Designing a minibinder against a Streptomyces crystallin domain protein

The target is the Streptomyces killer toxin-like beta/gamma crystallin domain-containing protein.

Target sequence: MNRSLKRVLVTAAATGALTAALPLSTAMAINQTGCGDRTDLVKITYNNGSSSVCFANAGAVNVSYSGVIRVTSGNNRLRFVSNGQTYSMEKWASKRIIDGTPHTITRLRIL

Starting minibinder sequence: QFDFSFSEERVKRMLKYLFKDSELDELRRNGDSSRLRSKAESMFSQIKKENGISDSVEDDVVVDIFVGYALHLLASQ

Computed backbone of the complex, before any changes:
Amino acid sequence: MNRSLKRVLVTAAATGALTAALPLSTAMAINQTGCGDRTDLVKITYNNGSSSVCFANAGAVNVSYSGVIRVTSGNNRLRFVSNGQTYSMEKWASKRIIDGTPHTITRLRIL
Amino acid sequence: QFDFSFSEERVKRMLKYLFKDSELDELRRNGDSSRLRSKAESMFSQIKKENGISDSVEDDVVVDIFVGYALHLLASQ
Repeated sequence: MNRSLKRVLVTAAATGALTAALPLSTAMAINQTGCGDRTDLVKITYNNGSSSVCFANAGAVNVSYSGVIRVTSGNNRLRFVSNGQTYSMEKWASKRIIDGTPHTITRLRIL
Repeated sequence: QFDFSFSEERVKRMLKYLFKDSELDELRRNGDSSRLRSKAESMFSQIKKENGISDSVEDDVVVDIFVGYALHLLASQ
């Protein structure tokens, strides 16, 4: 049992068997939280490295963090807007923000 | 230029390289993050090399993400 690959991929050719995938928006579920010792959260390191903030749960939020030097994704896929440019990150990743100009993140979307 | 991410395949392979099967079974059972972190810290250069991570990335960032992902994968098995 433990060795069985069991995640059934459902190829939904069936009419009316489309999972009634209500578009459950989680925009109201994304929340800012303390980072603590957690490494599975989205973490923005900002204020030229002297500050950090963490986010959990899927959704999108408008923000304003200046002097951003790093974003780490933890157990989340995400997109963020920094200086008007959109960046994408996969889970368990780090992106260092270095291009010779100060960066401000204005939007975050956890997928 | 300082972007990186861990892949599940490489983290799993690295875990099997760093630990014997019996040690991995222990880590799954007890979630000994201290032991896992200690090993990752002693092997950070190899973790960077195996995952294509630039030497300029801070070691503690690399170790933190590796340990987090490894614990996640061990808990899911």

Every structure and binding outcome here is a computational prediction, and none comes from an experiment.

1. In the model, does changing the binder's D to A at position 3, F to V at position 6 and E to Q at position 58 tighten or loosen the complex? Prediction: It loosens it greatly. In the parent sequence, these loop residues supply salt bridges (D3 to target K95, E58 to target R70 and R96) and a backbone hydrogen bond (F6 to target W92). The variant cannot be placed reliably. Removing two acids from a basic surface is a plausible cause, though no single mutation can be blamed.

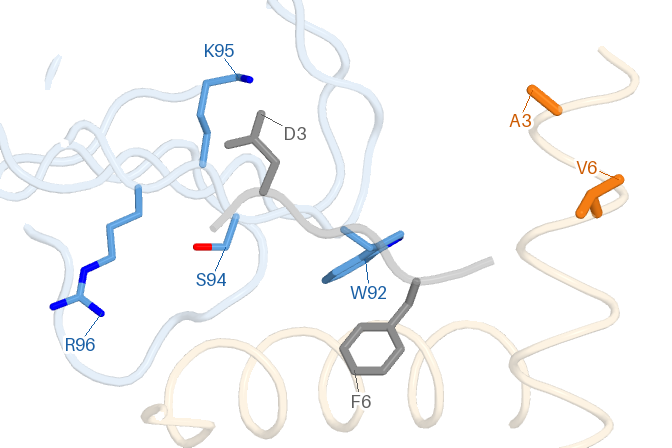
D to A at position 3 and F to V at position 6, overlaid on the parent pose, with old side chains gray, new ones orange, and target W92, S94, K95 and R96 blue. Dashes in these pictures mark polar contacts in a single prediction; some don't hold up in repeat predictions, and the text doesn't count them.

2. Is predicted binding lower or higher after I to T at position 65? Prediction: Probably lower, so the parent sequence stays. From the binder's fourth helix, I65 rests against target T72, W92 and S94. The smaller threonine reaches only W92, and that loss may outweigh a new salt bridge between binder D55 and target R96.

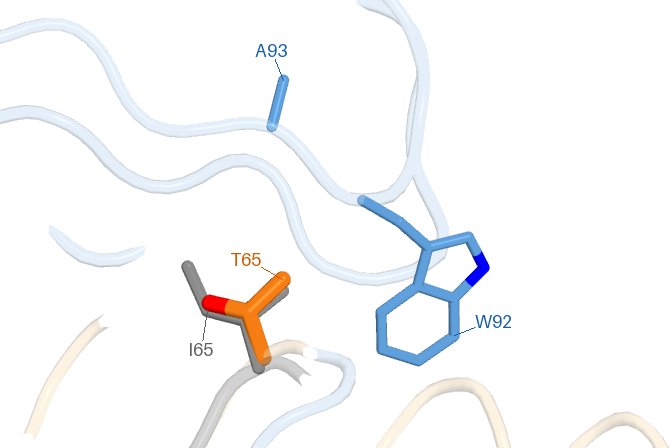
I to T at position 65, with the old binder overlaid on the new pose, beside target W92 and A93.

3. Suppose we introduce F to Y at position 2, F to Y at position 6 and Y to Q at position 69: what happens to binding? Prediction: It decreases sharply. Binder F2 originally lies against target R96, while F6 and Y69 meet target W92 through a backbone hydrogen bond and packing, respectively. No dependable binding mode emerges for the variant, and the three effects cannot be separated.

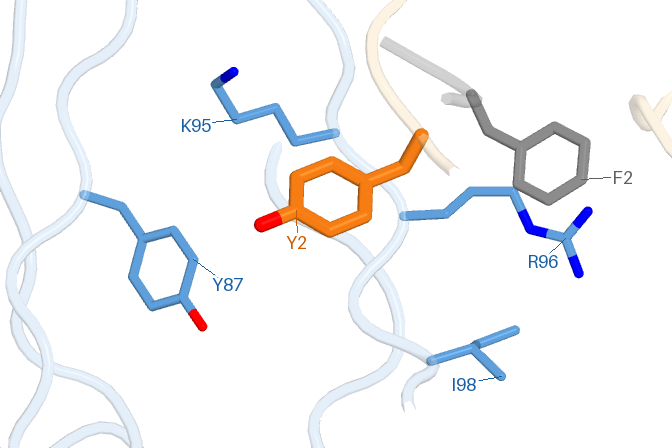
F to Y at position 2, with target Y87, K95, R96 and I98.

4. Does the modelled complex tighten or loosen with S to P at position 54, I to T at position 65 and Y to R at position 69? Prediction: It tightens, and this variant becomes the parent sequence. Binder loop position 54 has no lasting target contact before or after. T65 again keeps only target W92, R69 takes over the tyrosine's packing on that same residue, and binder H72 gains a hydrogen bond to target N75. Since threonine alone was probably unfavorable, the benefit likely depends on one or both of its companions.

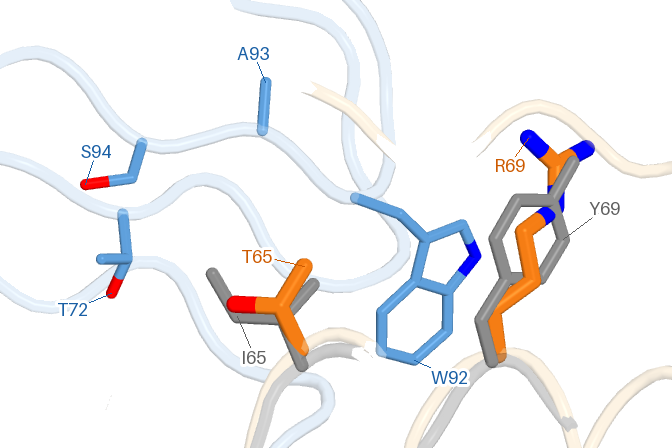
I to T at position 65 and Y to R at position 69, with target T72, W92, A93 and S94.

5. Is computed binding lower or higher after F to V at position 4, E to V at position 58 and G to P at position 68? Prediction: Much lower. In the parent sequence, F4 pairs its backbone with target S94, E58 forms salt bridges with target R70 and R96, and G68 grazes target T39 and W92. The variant has no convincing pose. Lost charge pairing, a smaller side chain at position 4 and a proline disrupting the fourth helix could each contribute.

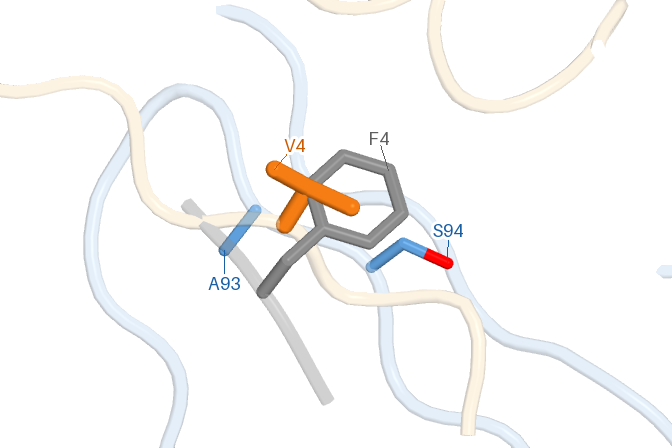
F to V at position 4, overlaid on the parent pose, beside target A93 and S94.

6. If we introduce L to S at position 71, what happens to binding? Prediction: It increases, and S71 joins the parent sequence. This position lies in the binder's fourth helix, but neither leucine nor the small, polar serine touches the target consistently. The contacts do not explain the gain.

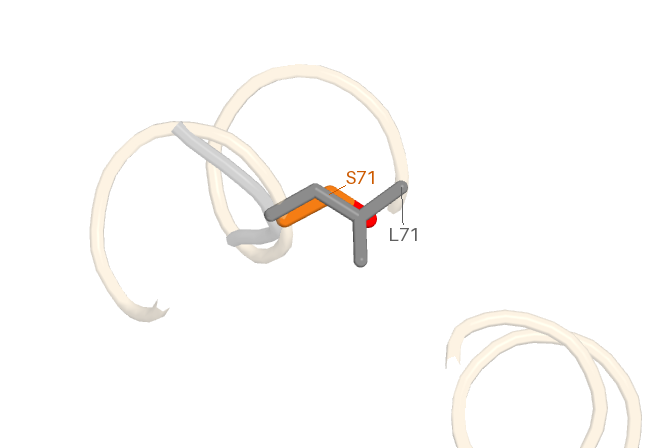
L to S at position 71, with no target residue near enough to draw.

7. In the model, does F to H at position 4 tighten or loosen the complex? Prediction: It loosens it severely. Binder F4 packs against target S94, a strand residue, and the two share a backbone hydrogen bond. With histidine, the model finds no reliable placement. The larger, more hydrophobic phenyl ring may help hold this loop against the strand.

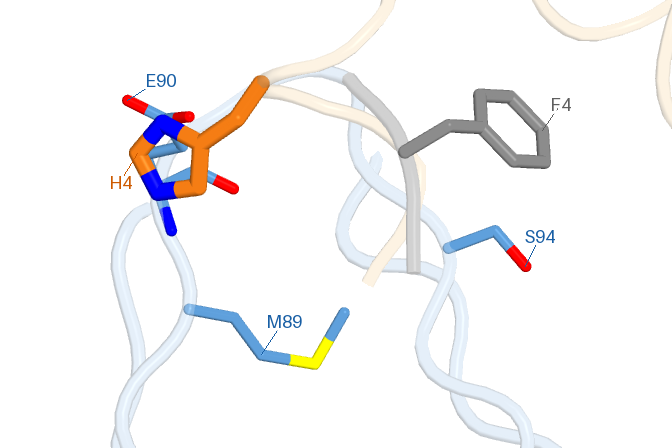
F to H at position 4, overlaid on the parent pose, beside target M89, E90 and S94.

8. Is expected binding lower or higher after F to K at position 6? Prediction: Far lower. Binder F6 makes a backbone hydrogen bond to target W92, which lysine could in principle keep, yet the variant's pose is uncertain. Perhaps the ring supports the loop's shape, or a positive charge is unwelcome near this basic surface.

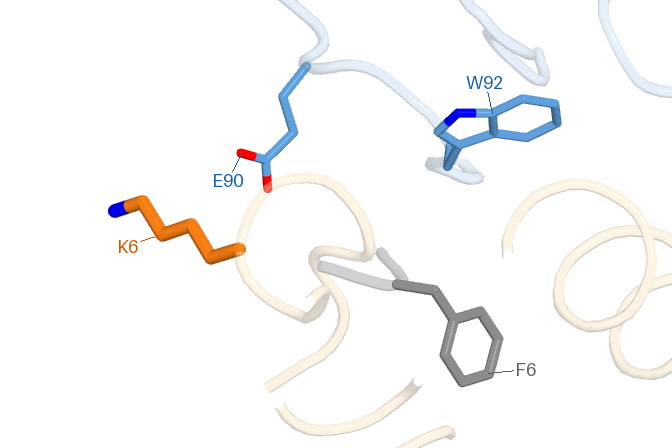
F to K at position 6, overlaid on the parent pose, beside target E90 and W92.

9. Suppose we combine F to L at position 2, E to M at position 58 and T to F at position 65: what happens to binding? Prediction: It drops steeply. In the parent sequence, F2 just brushes target R96, E58 pairs with target R70, and T65 sits against target W92. The variant yields no trustworthy complex. Methionine cannot form the salt bridge and phenylalanine may crowd the helix face, but neither mutation is tested alone.

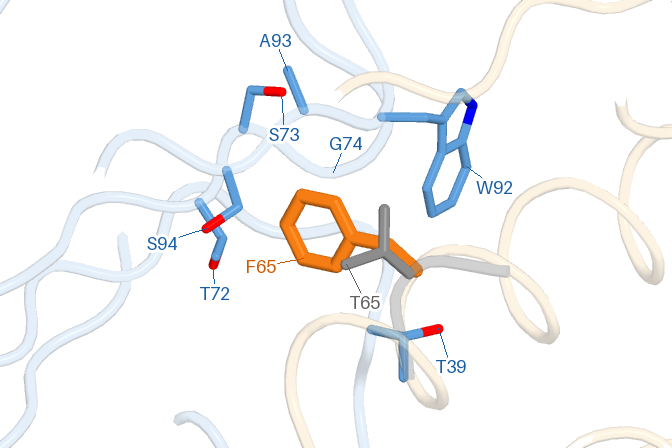
T to F at position 65, overlaid on the parent pose, among target residues including T39, T72, W92 and S94.

10. Does R to Y at position 69 tighten or loosen the modelled complex? Prediction: It loosens it greatly, so R69 stays. The restored tyrosine packs against target W92, as arginine does, but binder H72 loses its hydrogen bond to target N75. That bond appeared when arginine arrived in variant 4, suggesting that R69 helps seat this end of the helix.

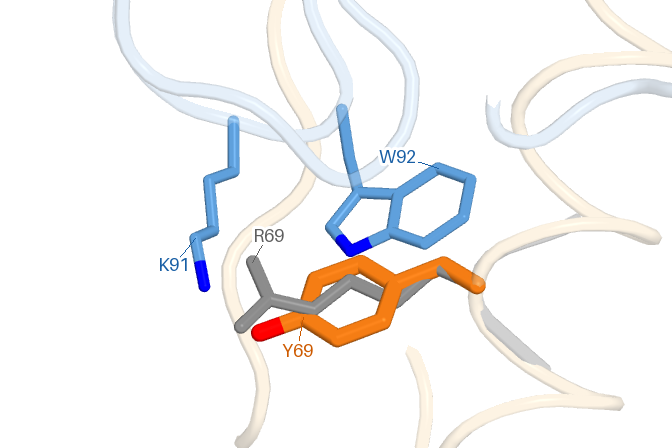
R to Y at position 69, with target K91 and W92.

11. Is predicted binding lower or higher after F to L at position 44? Prediction: Higher, and L44 is carried into the parent sequence. This site in the binder's third helix makes no persistent target contact with either residue. Elsewhere, binder F2 now packs against target R96, so the smaller hydrophobic side chain may act indirectly, by adjusting the binder's fold.

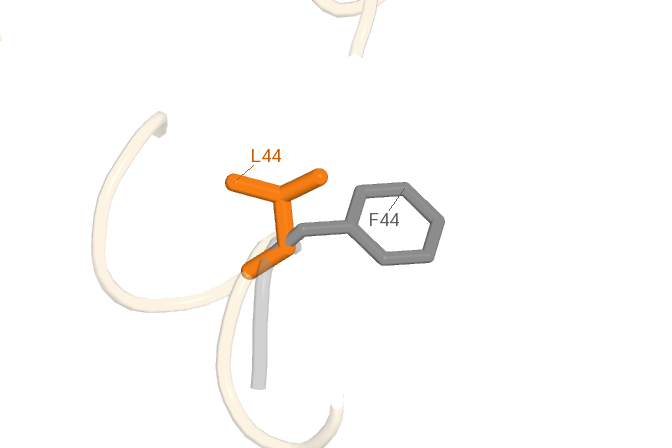
F to L at position 44, with no target residue close enough to show.

12. What happens to binding if we introduce D to Y at position 3, V to F at position 61 and H to M at position 72? Prediction: It decreases substantially. The binder shifts on the target. Y3 touches target M89, A93 and K95 and hydrogen bonds to the backbone of E90 instead of R96, but the salt bridge to K95 is gone. Binder position 61 trades target R70 for T72 and S94, while M72 keeps histidine's packing with target N75 and W92. The new contacts apparently cannot replace the original fit.

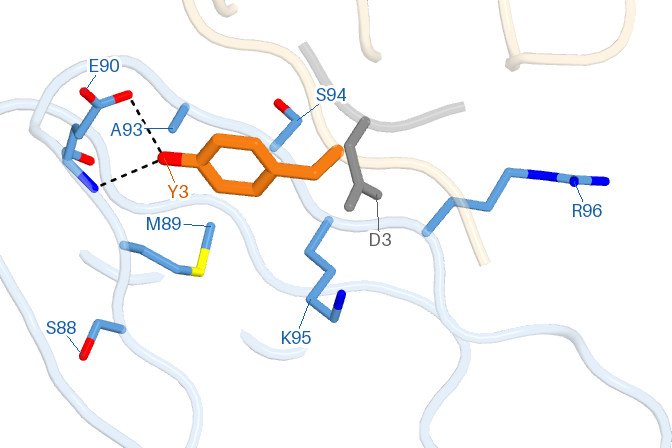
D to Y at position 3, among target residues including M89, E90, A93, K95 and R96.

13. In the model, does V to K at position 61 tighten or loosen the complex? Prediction: It loosens it a great deal. Like valine, this lysine on the fourth helix lies against target R70, but it also brings a positive charge close to target K43. Repulsion is a likely contributor, and its extra length may be another.

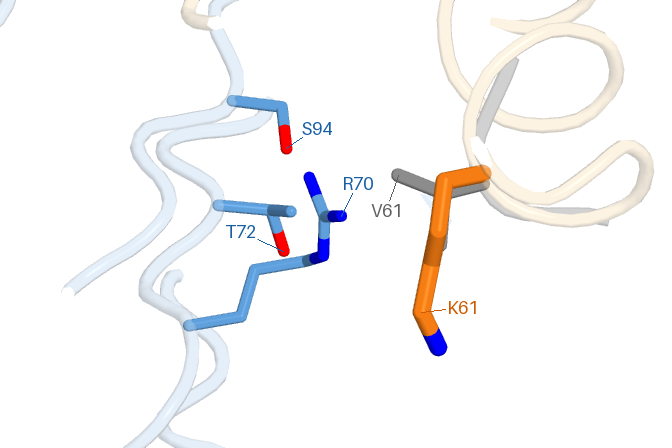
V to K at position 61, with target R70, T72 and S94.

14. Is computed binding lower or higher after F to M at position 4? Prediction: Much lower. Methionine preserves both the packing and the backbone hydrogen bond with target S94, but its neighbors rearrange. Binder F2 leaves target R96 for S88 and M89, binder Q1 gains a backbone hydrogen bond to target K95, and binder D3 loses its salt bridge to that lysine. As with histidine, this suggests that the phenyl ring organizes the loop.

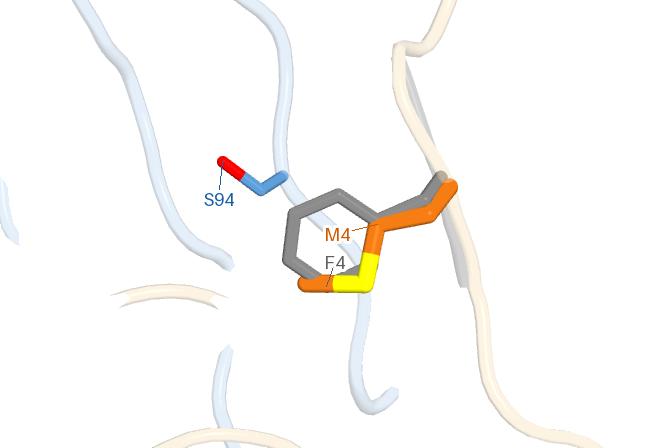
F to M at position 4, with target S94.

15. Say we introduce D to E at position 3, F to Y at position 4 and G to L at position 68: what happens to binding? Prediction: It falls sharply. The parent sequence has D3 on target K95 and R96, F4 on target S94, and G68 skimming target T39 and W92. The model cannot settle on a pose for the variant. Tyrosine adds a hydroxyl at a sensitive site, and leucine may not fit where glycine did.

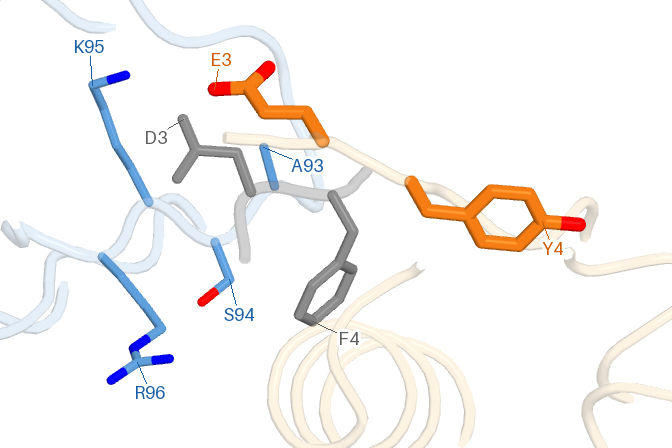
D to E at position 3 and F to Y at position 4, with target A93, S94, K95 and R96.

16. Does D to E at position 3, on its own, tighten or loosen the modelled complex? Prediction: Neither; it is about the same, and the parent sequence keeps D3. Glutamate retains the packing and salt bridge with target K95 but drops the hydrogen bond to target R96. Binder F2 swaps packing on R96 for a backbone hydrogen bond, and binder Q1 picks up target I97. Either acid seems to serve, which points to positions 4 or 68 for the previous loss.

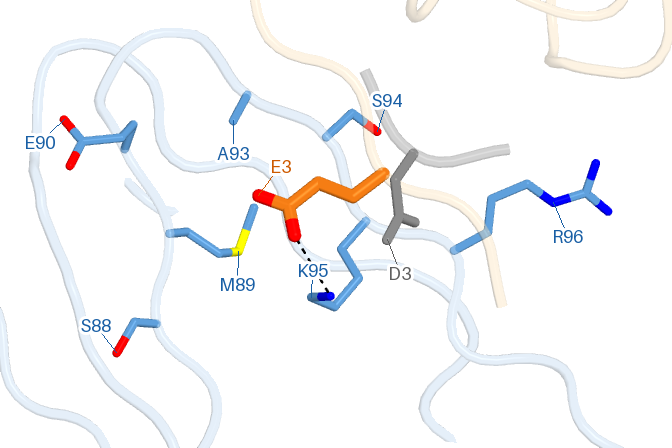
D to E at position 3, among target residues including S94, K95 and R96.

17. Is expected binding lower or higher after V to E at position 61? Prediction: Far lower. Glutamate keeps valine's packing against target R70 and adds a salt bridge to it, along with packing and a hydrogen bond to target S94, so the contacts alone do not explain the drop. Since both charges fare poorly here, the site may prefer a compact, nonpolar residue that costs little to remove from water.

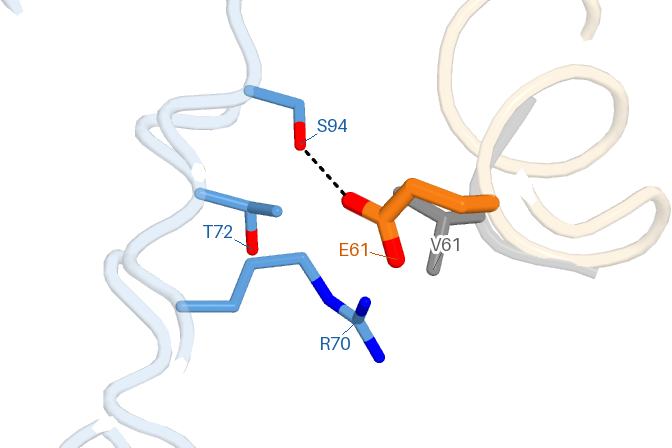
V to E at position 61, with target R70, T72 and S94.

The best design overall is variant 11, predicted to bind far better than the start, with a confidently modelled interface. It carries F to L at position 44, S to P at position 54, I to T at position 65, Y to R at position 69 and L to S at position 71.

Final sequence: QFDFSFSEERVKRMLKYLFKDSELDELRRNGDSSRLRSKAESMLSQIKKENGIPDSVEDDVVVDTFVGRASHLLASQ

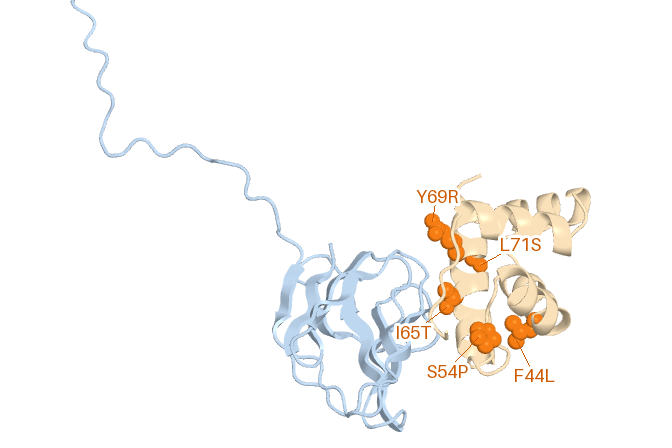
The whole final complex, with the target pale blue, the binder pale orange and side chains that differ from the start as orange spheres.

The predictions favor a binder whose N-terminal loop runs along target residues W92 to R96. That means phenylalanine at binder positions 4 and 6, whose backbones pair with target S94 and W92, and an acid at position 3 for target K95. Binder F2 covers target R96 and I98, and binder E58 pairs with target R70 and R96, although neither is tested alone.

On the fourth helix, the model favors a small hydrophobic V61 against target R70 and arginine over tyrosine at position 69 against target W92. Binder T65 and H72 also meet W92, H72 reaches target N75, and binder D64 rests on target T39. Away from the interface, L44 and S71 are worth keeping. The predictions argue against replacing F4, placing lysine at position 6 or putting either charge at position 61. More tentatively, since these mutations come only in combinations, they discourage removing the acids at positions 3 and 58 or replacing G68 with proline or leucine.